# Editing a minibinder against an MPN domain

The binder covers a strand of the target, together with a neighbouring helix and loop, on a surface where hydrophobic side chains lie among lysines and arginines. The target is an MPN domain-containing protein from Methanocorpusculaceae, and the binder has 66 residues. All structures and binding effects described here come from computation, not from experiment.

Target: MSLKNTADIDKPREKLIAKGPGCLELEELVAAIIGRGIPGCDAVQIGKKVGKILMSKTYETEVADLCGVNGMGEAKACQIIAALELARRFPPPVHRFAVIHKAEDVLPFVHQYRYDTQENVISVTLSGAHEVLKVRLITKGLVNDSQIHPREVFAGAILDRAAAMILIHNHPSGNLHPSKQDLKITKEMQAAGELLGIKLLDHLIIGPTEGFYSIVDEE

Starting binder: MRLLAEIPREVRERLSPADRREIDAAIRDYNRGRISQDAYQAIYYRLVGEGTPIEFYVRVDPPARR

Predicted structure:
Amino acid sequence: MSLKNTADIDKPREKLIAKGPGCLELEELVAAIIGRGIPGCDAVQIGKKVGKILMSKTYETEVADLCGVNGMGEAKACQIIAALELARRFPPPVHRFAVIHKAEDVLPFVHQYRYDTQENVISVTLSGAHEVLKVRLITKGLVNDSQIHPREVFAGAILDRAAAMILIHNHPSGNLHPSKQDLKITKEMQAAGELLGIKLLDHLIIGPTEGFYSIVDEE
Amino acid sequence: MRLLAEIPREVRERLSPADRREIDAAIRDYNRGRISQDAYQAIYYRLVGEGTPIEFYVRVDPPARR
């Protein structure tokens, strides 16, 4: 049996294909872009020098800044500058969590359902720090009393690893007063939440006008 | 801040290749504001069914670039 190491995937392009671009160090990204080094200085060594310039100048890096590096001609420098411009044009989205301090802070996320002609039941799942994890349309247009069950409501919350949840539904009529069914559902979901460790913080009723009814506060 | 649609991989993978392309396009169009919530939800219910809740996540827009 050979004592050779596993297949060498330290070549930047092969590593990118096998493991994805997130696995590459900065010098390896540069090497993957420029492709080849020169005699006496491989692409990764060139990438280390280029990487230091990139860390210092970032998007202010110019072709001339890179051409001073041994092994970097105008063509390779242009490749790097073009890559920076591509990244500027297609930045990854920045995800900041919306933090909830009180139940009504979720209302902007469900505003569009105020005007729906059908009842909708929406859940908002929260982390332990009350960061919004997901907004889910659980049901649209209730058919009968059996449409809302804890397993349907909490399935997503469990997958989210949520610590808490807020329920919202709209009354197209504008009457925010909870029905007996609304109160029953709230109690059932509270009990399920206590069992699962995913506390139901509130159940809000909204309508076409601004405002809400908090079942938990008004009970 | 705005809601963006998404579909769990497991749900998406149950769809035919043609339906996957259609739901992916619907998600993209909704997230870009090209179709309404009602239009997206109608497509979702037709392709996925009413038994699977429609999922959204919240994105806070990045700061304006200088």

The target's strand runs from Leu133 to Lys140, its helix presents Phe109, Gln112 and Tyr113, and its loop carries Arg96 to Ala98. The binder pairs its second strand with the target's strand and sets its third helix alongside. Residues numbered above 66 are the target's; the others are the binder's unless marked. Each step is compared with the baseline, the best design so far.

## Step 1

p.Tyr57Pro + p.Arg65Leu is predicted to impair binding severely. Tyr57, in the second strand, only grazes Leu133 and Lys134, and Arg65, in the tail, has no steady partner. The variant cannot be placed reliably. Proline lacks a backbone NH and fits strands poorly, so it may disrupt the pairing.

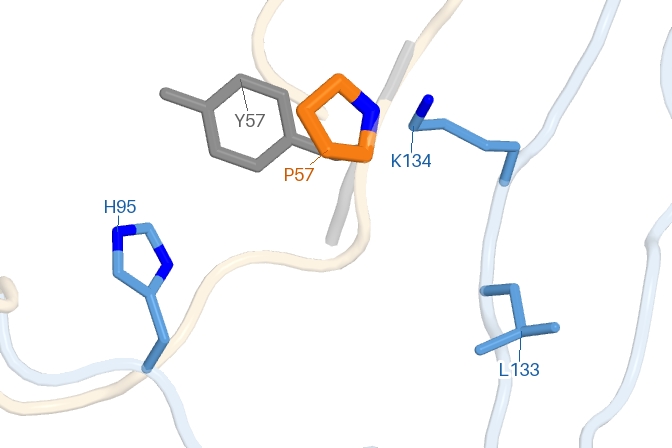
p.Tyr57Pro overlaid on the baseline pose near His95, Leu133 and Lys134, with the old side chain gray, the new one orange and target residues blue. The close-ups each come from a single predicted structure, whose polar contacts are dashed; some don't hold up in repeat predictions, and the text doesn't count them.

## Step 2

A large loss of binding is predicted for p.Leu3Pro + p.Glu55Arg. Leu3, in the first strand, rests against Phe109 and Val135, while Glu55, in the second, forms salt bridges with Lys134 and Arg136. No dependable pose remains. Arginine would face like charges and proline could distort the first strand, so either may be responsible.

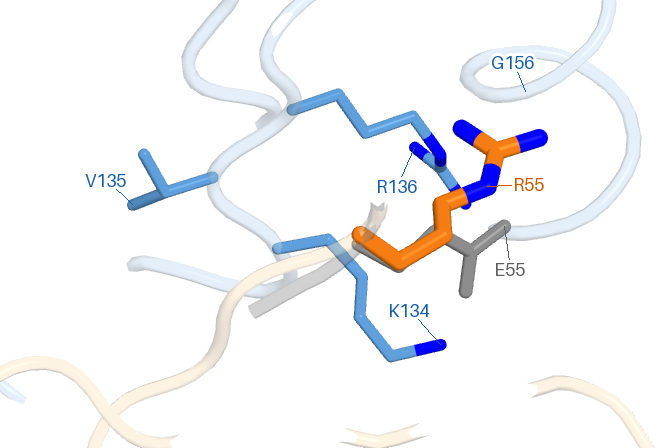
p.Glu55Arg overlaid on the baseline pose, with Lys134, Val135 and Arg136.

## Step 3

p.Gln37Met + p.Val58Phe is predicted to impair binding greatly. Gln37, on the third helix, hydrogen-bonds to Gln112, and Val58, on the second strand, sits against Phe109 and Val132. The variant's placement is uncertain. Methionine gives up the polar amide, and phenylalanine may be too large for valine's space.

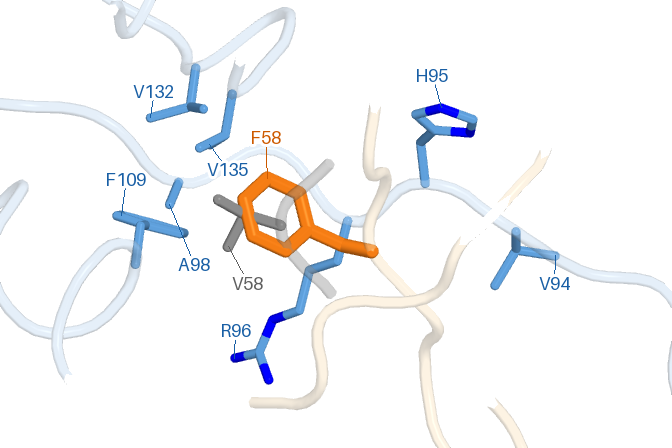
p.Val58Phe among Phe109, Val132 and Val135.

## Step 4

With p.Gln41Arg + p.Glu55Ser, predicted binding is much impaired. Gln41, on the third helix, hydrogen-bonds to Tyr113 and leans on Leu137. No clear pose emerges to show what arginine does there. Serine at 55 is short and neutral, so losing the salt bridges to Lys134 and Arg136 is a plausible cause.

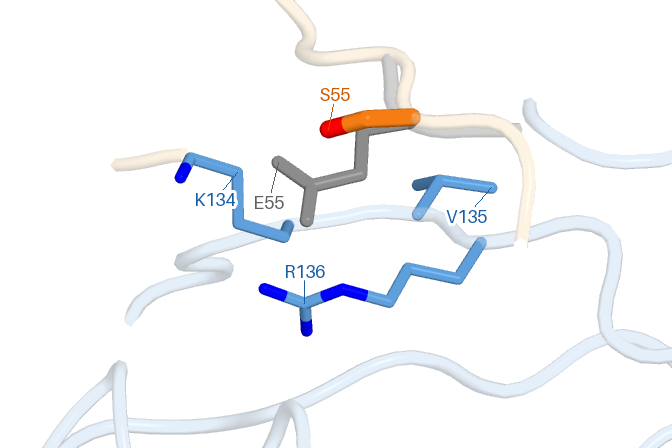
p.Glu55Ser overlaid on the baseline pose, with Lys134, Val135 and Arg136.

## Step 5

p.Glu6Gln + p.Asp38Phe is predicted to impair binding. Glu6, in a loop, forms a salt bridge with Lys134, whereas Asp38, on the third helix, lies near the like-charged Asp116. The variant has no trustworthy pose. Any relief from repulsion may be outweighed by the lost salt bridge or by a bulky ring in polar surroundings.

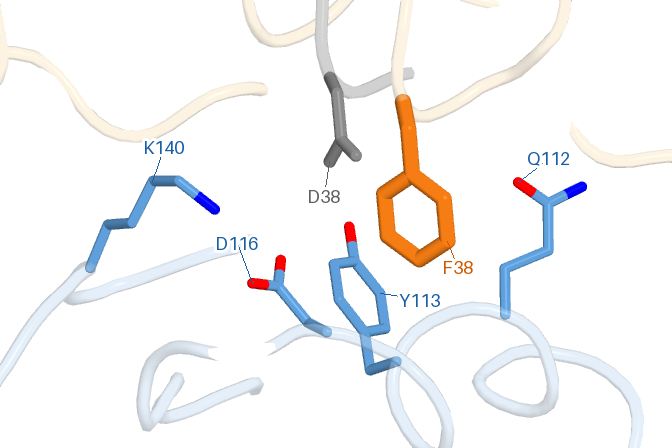
p.Asp38Phe near Gln112, Tyr113, Asp116 and Lys140.

## Step 6

The pair p.Tyr45Phe + p.Ile54Gln is also predicted to impair binding. Tyr45, on the third helix, lies against Lys140. Ile54 makes a backbone hydrogen bond with Leu137 and nestles against it. The new complex is not reliably modelled. Glutamine is a poorer partner for leucine, though the missing tyrosine hydroxyl could matter too.

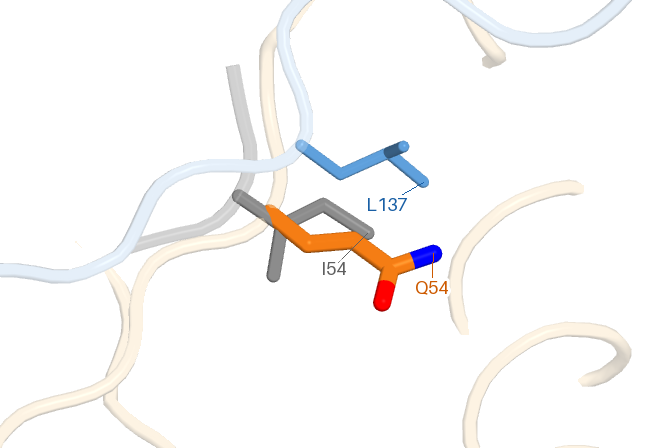
p.Ile54Gln beside Leu137.

## Step 7

p.Gln41Glu + p.Tyr57His is predicted to improve binding. Glu41 keeps glutamine's hydrogen bond to Tyr113 and its contact with Leu137, and adds a salt bridge to Lys140, despite the nearby Asp116. His57 only brushes Leu133. The new charge pair is the likelier source of the gain, although neither edit is tested alone. Both enter the baseline.

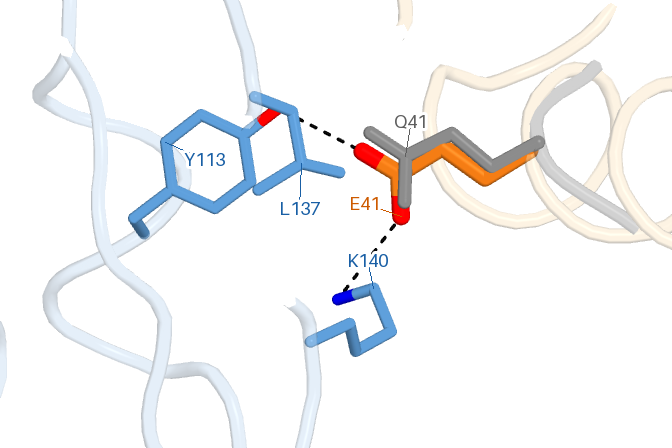
p.Gln41Glu with Tyr113, Leu137 and Lys140.

## Step 8

p.Glu41Gln + p.Val58Glu is predicted to impair binding sharply. The first edit removes the charge that pairs with Lys140, and the second puts a carboxylate where valine meets Phe109. No convincing pose is found. Since the starting design docks with Gln41, suspicion falls mainly on the charge in a hydrophobic contact.

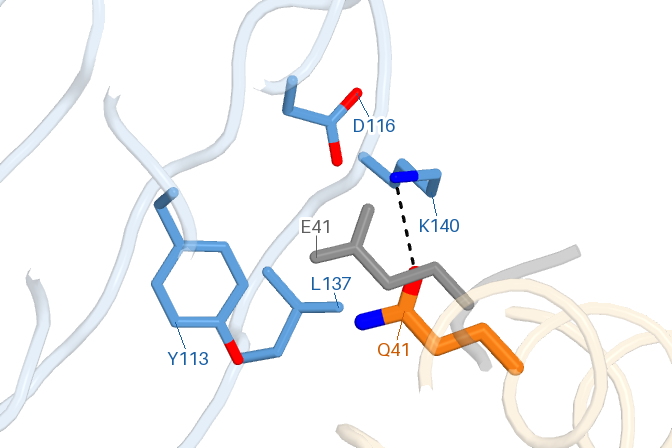
p.Glu41Gln with Tyr113, Asp116, Leu137 and Lys140.

## Step 9

Predicted binding is heavily impaired by p.Glu55Gln + p.Val60Trp. Gln55 still lies along Arg136 and hydrogen-bonds to it, but the salt bridges are gone. Val60, which skims the target's loop, becomes a tryptophan resting on His95. The binder shifts: Glu41 loses Tyr113 and Leu137, and Tyr45 leaves Lys140. The lost charge, the added bulk or both may displace it.

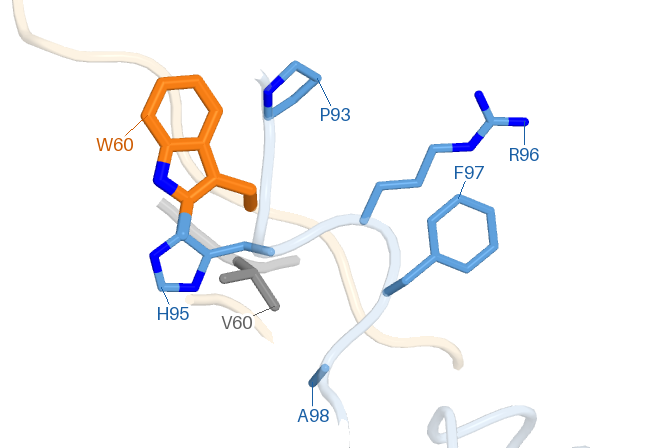
p.Val60Trp beside His95, Arg96, Phe97 and Ala98.

## Step 10

p.Arg32Lys + p.Gln37Ala is predicted to leave binding about the same, and the baseline stands. Arg32, on the second helix, has no steady partner, and lysine just reaches the target's Tyr59. Ala37 gives up glutamine's hydrogen bonds to Gln112 and Tyr113, and Glu41 loses its own to Tyr113. A new hydrogen bond from Tyr30 to Gln112 may compensate.

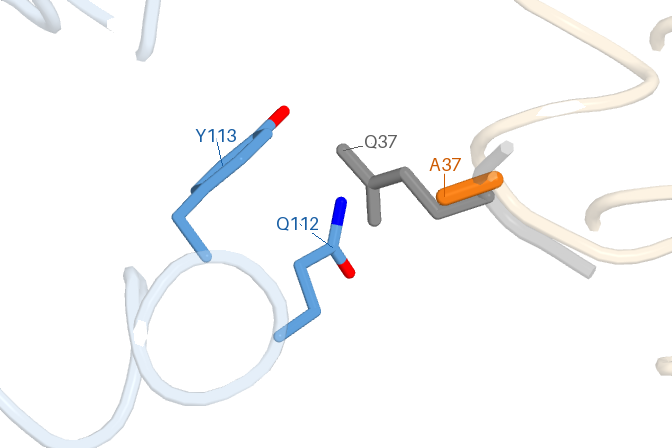
p.Gln37Ala with Gln112 and Tyr113.

## Step 11

p.Leu3Ala + p.Glu55Lys is predicted to impair binding markedly, and the pose becomes uncertain. Alanine is probably too short to cover Phe109 and Val135 as leucine does. Lysine brings a positive charge beside Lys134 and Arg136, where glutamate attracts both.

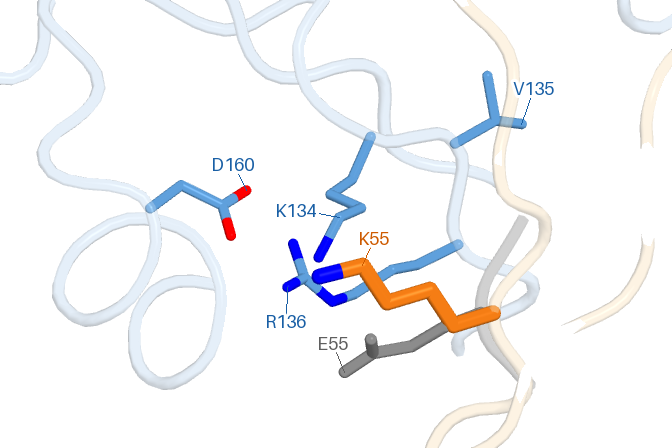
p.Glu55Lys overlaid on the baseline pose, with Lys134, Arg136 and Asp160.

## Step 12

For p.Arg32Val + p.Glu55Gly, the prediction is greatly impaired binding, without a reliable pose. Arg32 has no lasting target contact to lose, though valine may suit its helix less well. Glycine removes the salt bridges at 55 and may loosen the strand, making it the stronger suspect.

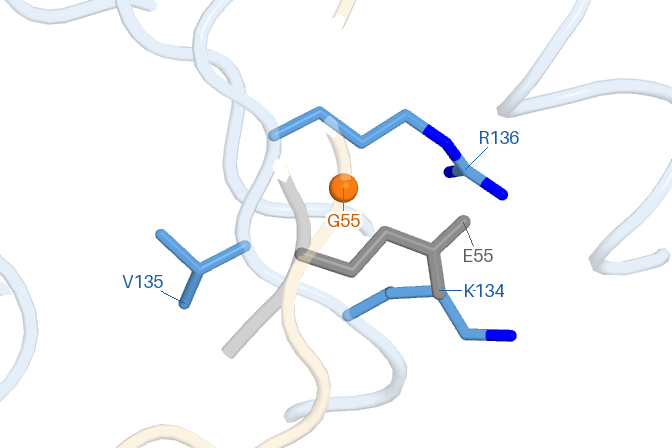
p.Glu55Gly with Lys134, Val135 and Arg136.

## Step 13

p.Glu41Asp + p.Ile54Lys is predicted to impair binding severely. The variant does not settle into a credible pose. Aspartate keeps the charge but may be too short to reach Tyr113 and Lys140, while lysine replaces the hydrophobic partner of Leu137 with a charged one.

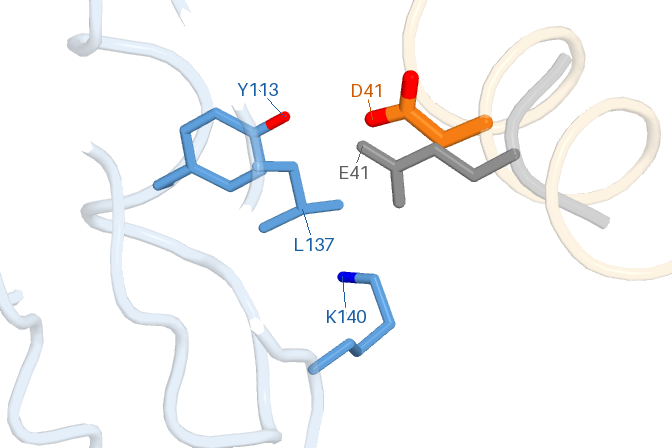
p.Glu41Asp overlaid on the baseline pose, with Tyr113, Leu137 and Lys140.

## Step 14

Little change in binding is predicted for p.Glu41Arg + p.Pro63Lys, and neither edit is kept. Arg41 stays against Leu137 but trades Tyr113 and Lys140 for a salt bridge to Asp116 and a hydrogen bond to Asn120. In the tail, Lys63 loses proline's faint contact with Arg96. Position 41 apparently accepts either charge, which points toward Ser55 as the problem in step 4.

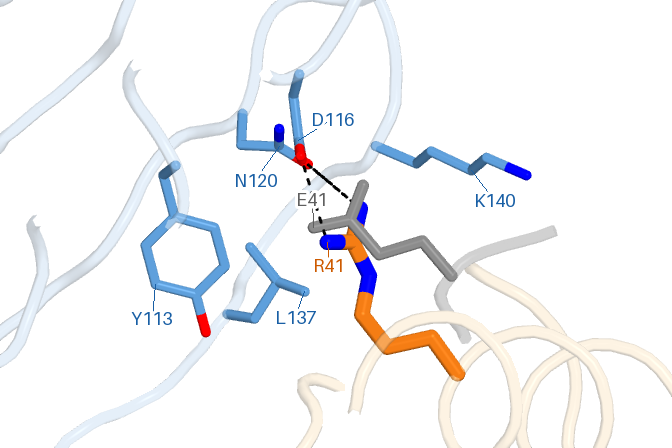
p.Glu41Arg with Tyr113, Asp116, Asn120, Leu137 and Lys140.

## Step 15

p.Pro53Val + p.Phe56Tyr is predicted to improve binding, and both edits join the baseline. Val53, just before the second strand, touches Arg136 and Ile138 as proline does. Tyr56 keeps the backbone hydrogen bond to Val135, though not phenylalanine's close packing there, and Glu41 now rests against Tyr113. These contacts do not clearly explain the gain; valine's preference for extended backbone may help.

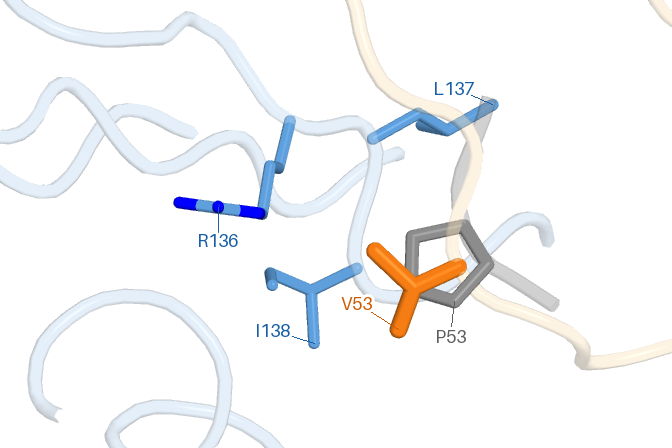
p.Pro53Val with Arg136, Leu137 and Ile138.

## Step 16

p.Gln37Val + p.Ile54Phe is predicted to impair binding substantially, leaving no dependable pose. Valine cannot make the hydrogen bond to Tyr113, but alanine cannot either and is tolerated in step 10. Valine's branching may strain the helix, or phenylalanine may crowd Leu137 and disturb the strand pairing.

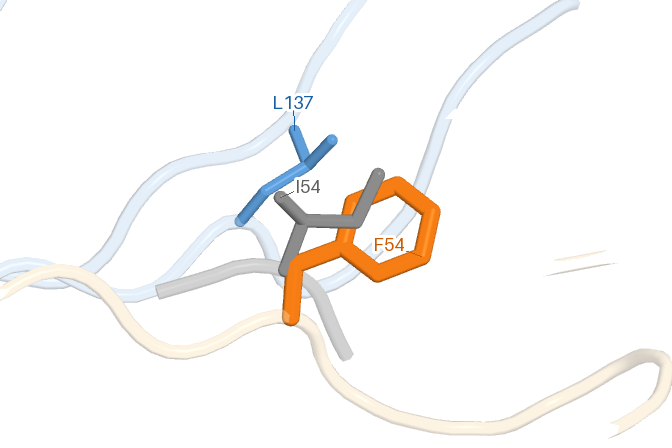
p.Ile54Phe beside Leu137.

## Step 17

With p.Asp38Ile + p.Glu41Tyr, binding is predicted to be far weaker. The binder adopts a different pose. Ile38, no longer near Asp116, meets a patch including His101, Ala103 and Ile166, while Tyr41 lies against Lys199 and Leu201 instead of Tyr113, Leu137 and Lys140. A more hydrophobic helix face may fit the original site poorly.

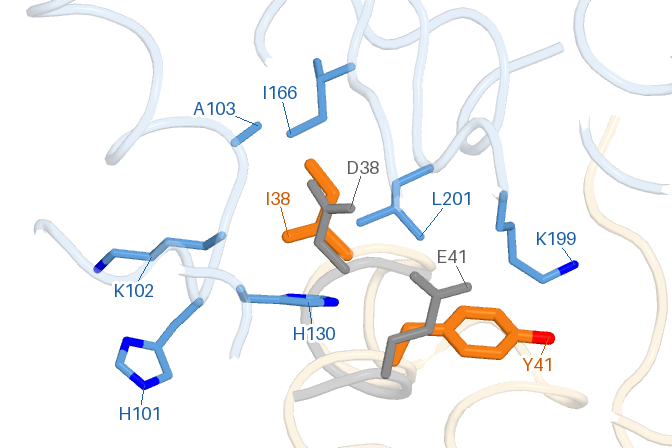
p.Asp38Ile + p.Glu41Tyr with the old binder overlaid on the new pose, near His101, Ala103, Ile166, Lys199 and Leu201.

## Step 18

p.Met1Ser + p.Asp38Ala is predicted to improve binding, and both edits are kept. Met1 lies against Ala98 and Phe109, whereas serine only grazes Phe109. Ala38 has no steady target contact, but it removes the negative charge near Asp116 and suits a helix. That relief is the likelier explanation, though the edits are not separated.

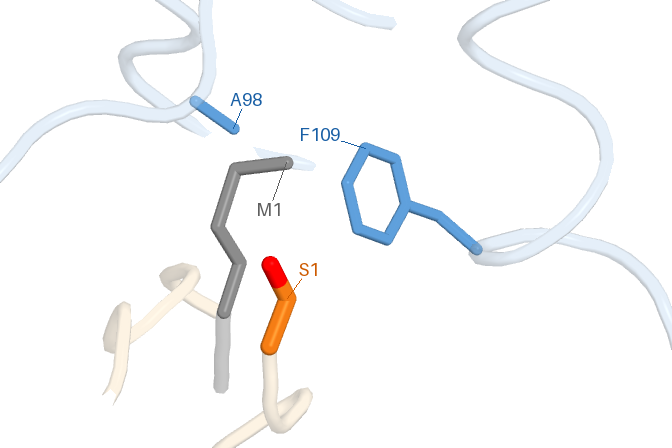
p.Met1Ser with Ala98 and Phe109.

## The resulting design

The best design carries p.Met1Ser + p.Asp38Ala + p.Gln41Glu + p.Pro53Val + p.Phe56Tyr + p.Tyr57His. It is predicted to bind far better than the starting design, with a confidently modelled interface.

Final binder: SRLLAEIPREVRERLSPADRREIDAAIRDYNRGRISQAAYEAIYYRLVGEGTVIEYHVRVDPPARR

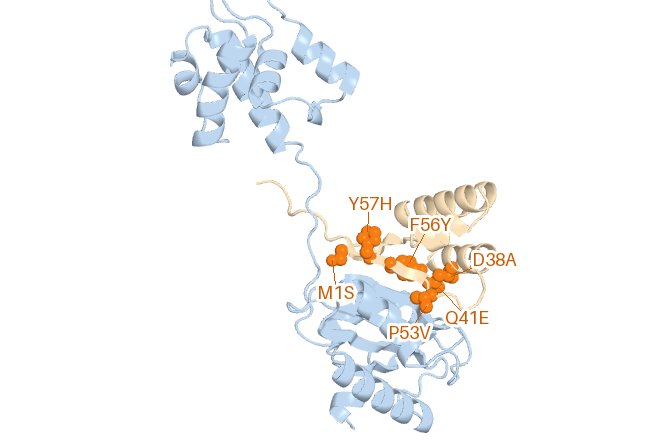
The whole final complex, with the target pale blue, the binder pale orange and the side chains that differ from the start as orange spheres.

## What this target wants

The predictions favor a binder strand whose backbone pairs with Leu137 and Val135 through positions 54 and 56. Around it they favor medium aliphatic side chains: Val53 against Arg136 and Ile138, Ile54 against Leu137, Val58 against Phe109 and Leu3 against Val135. Tyr56 adds an aromatic contact with Val135 in the final model, and Val60 and Pro63 meet the target's loop.

Acidic residues suit the strand's basic side chains, with Glu55 engaging Lys134 and Arg136, and Glu6 engaging Lys134. Every variant that replaces Glu55 is predicted to bind much worse, though each carries a second edit.

On the third helix, the predictions favor a long charged residue at 41, either glutamate reaching Lys140 or, comparably, arginine reaching Asp116. A small neutral residue suits 38, and Tyr45 covers Lys140. Gln37 hydrogen-bonds to Tyr113 but appears replaceable by alanine.

With the caution that all edits come in pairs, the predictions argue against proline within the strands, polar or bulky replacements at 54 and 58, loss of the negative charge at 55, and large hydrophobic residues at 38.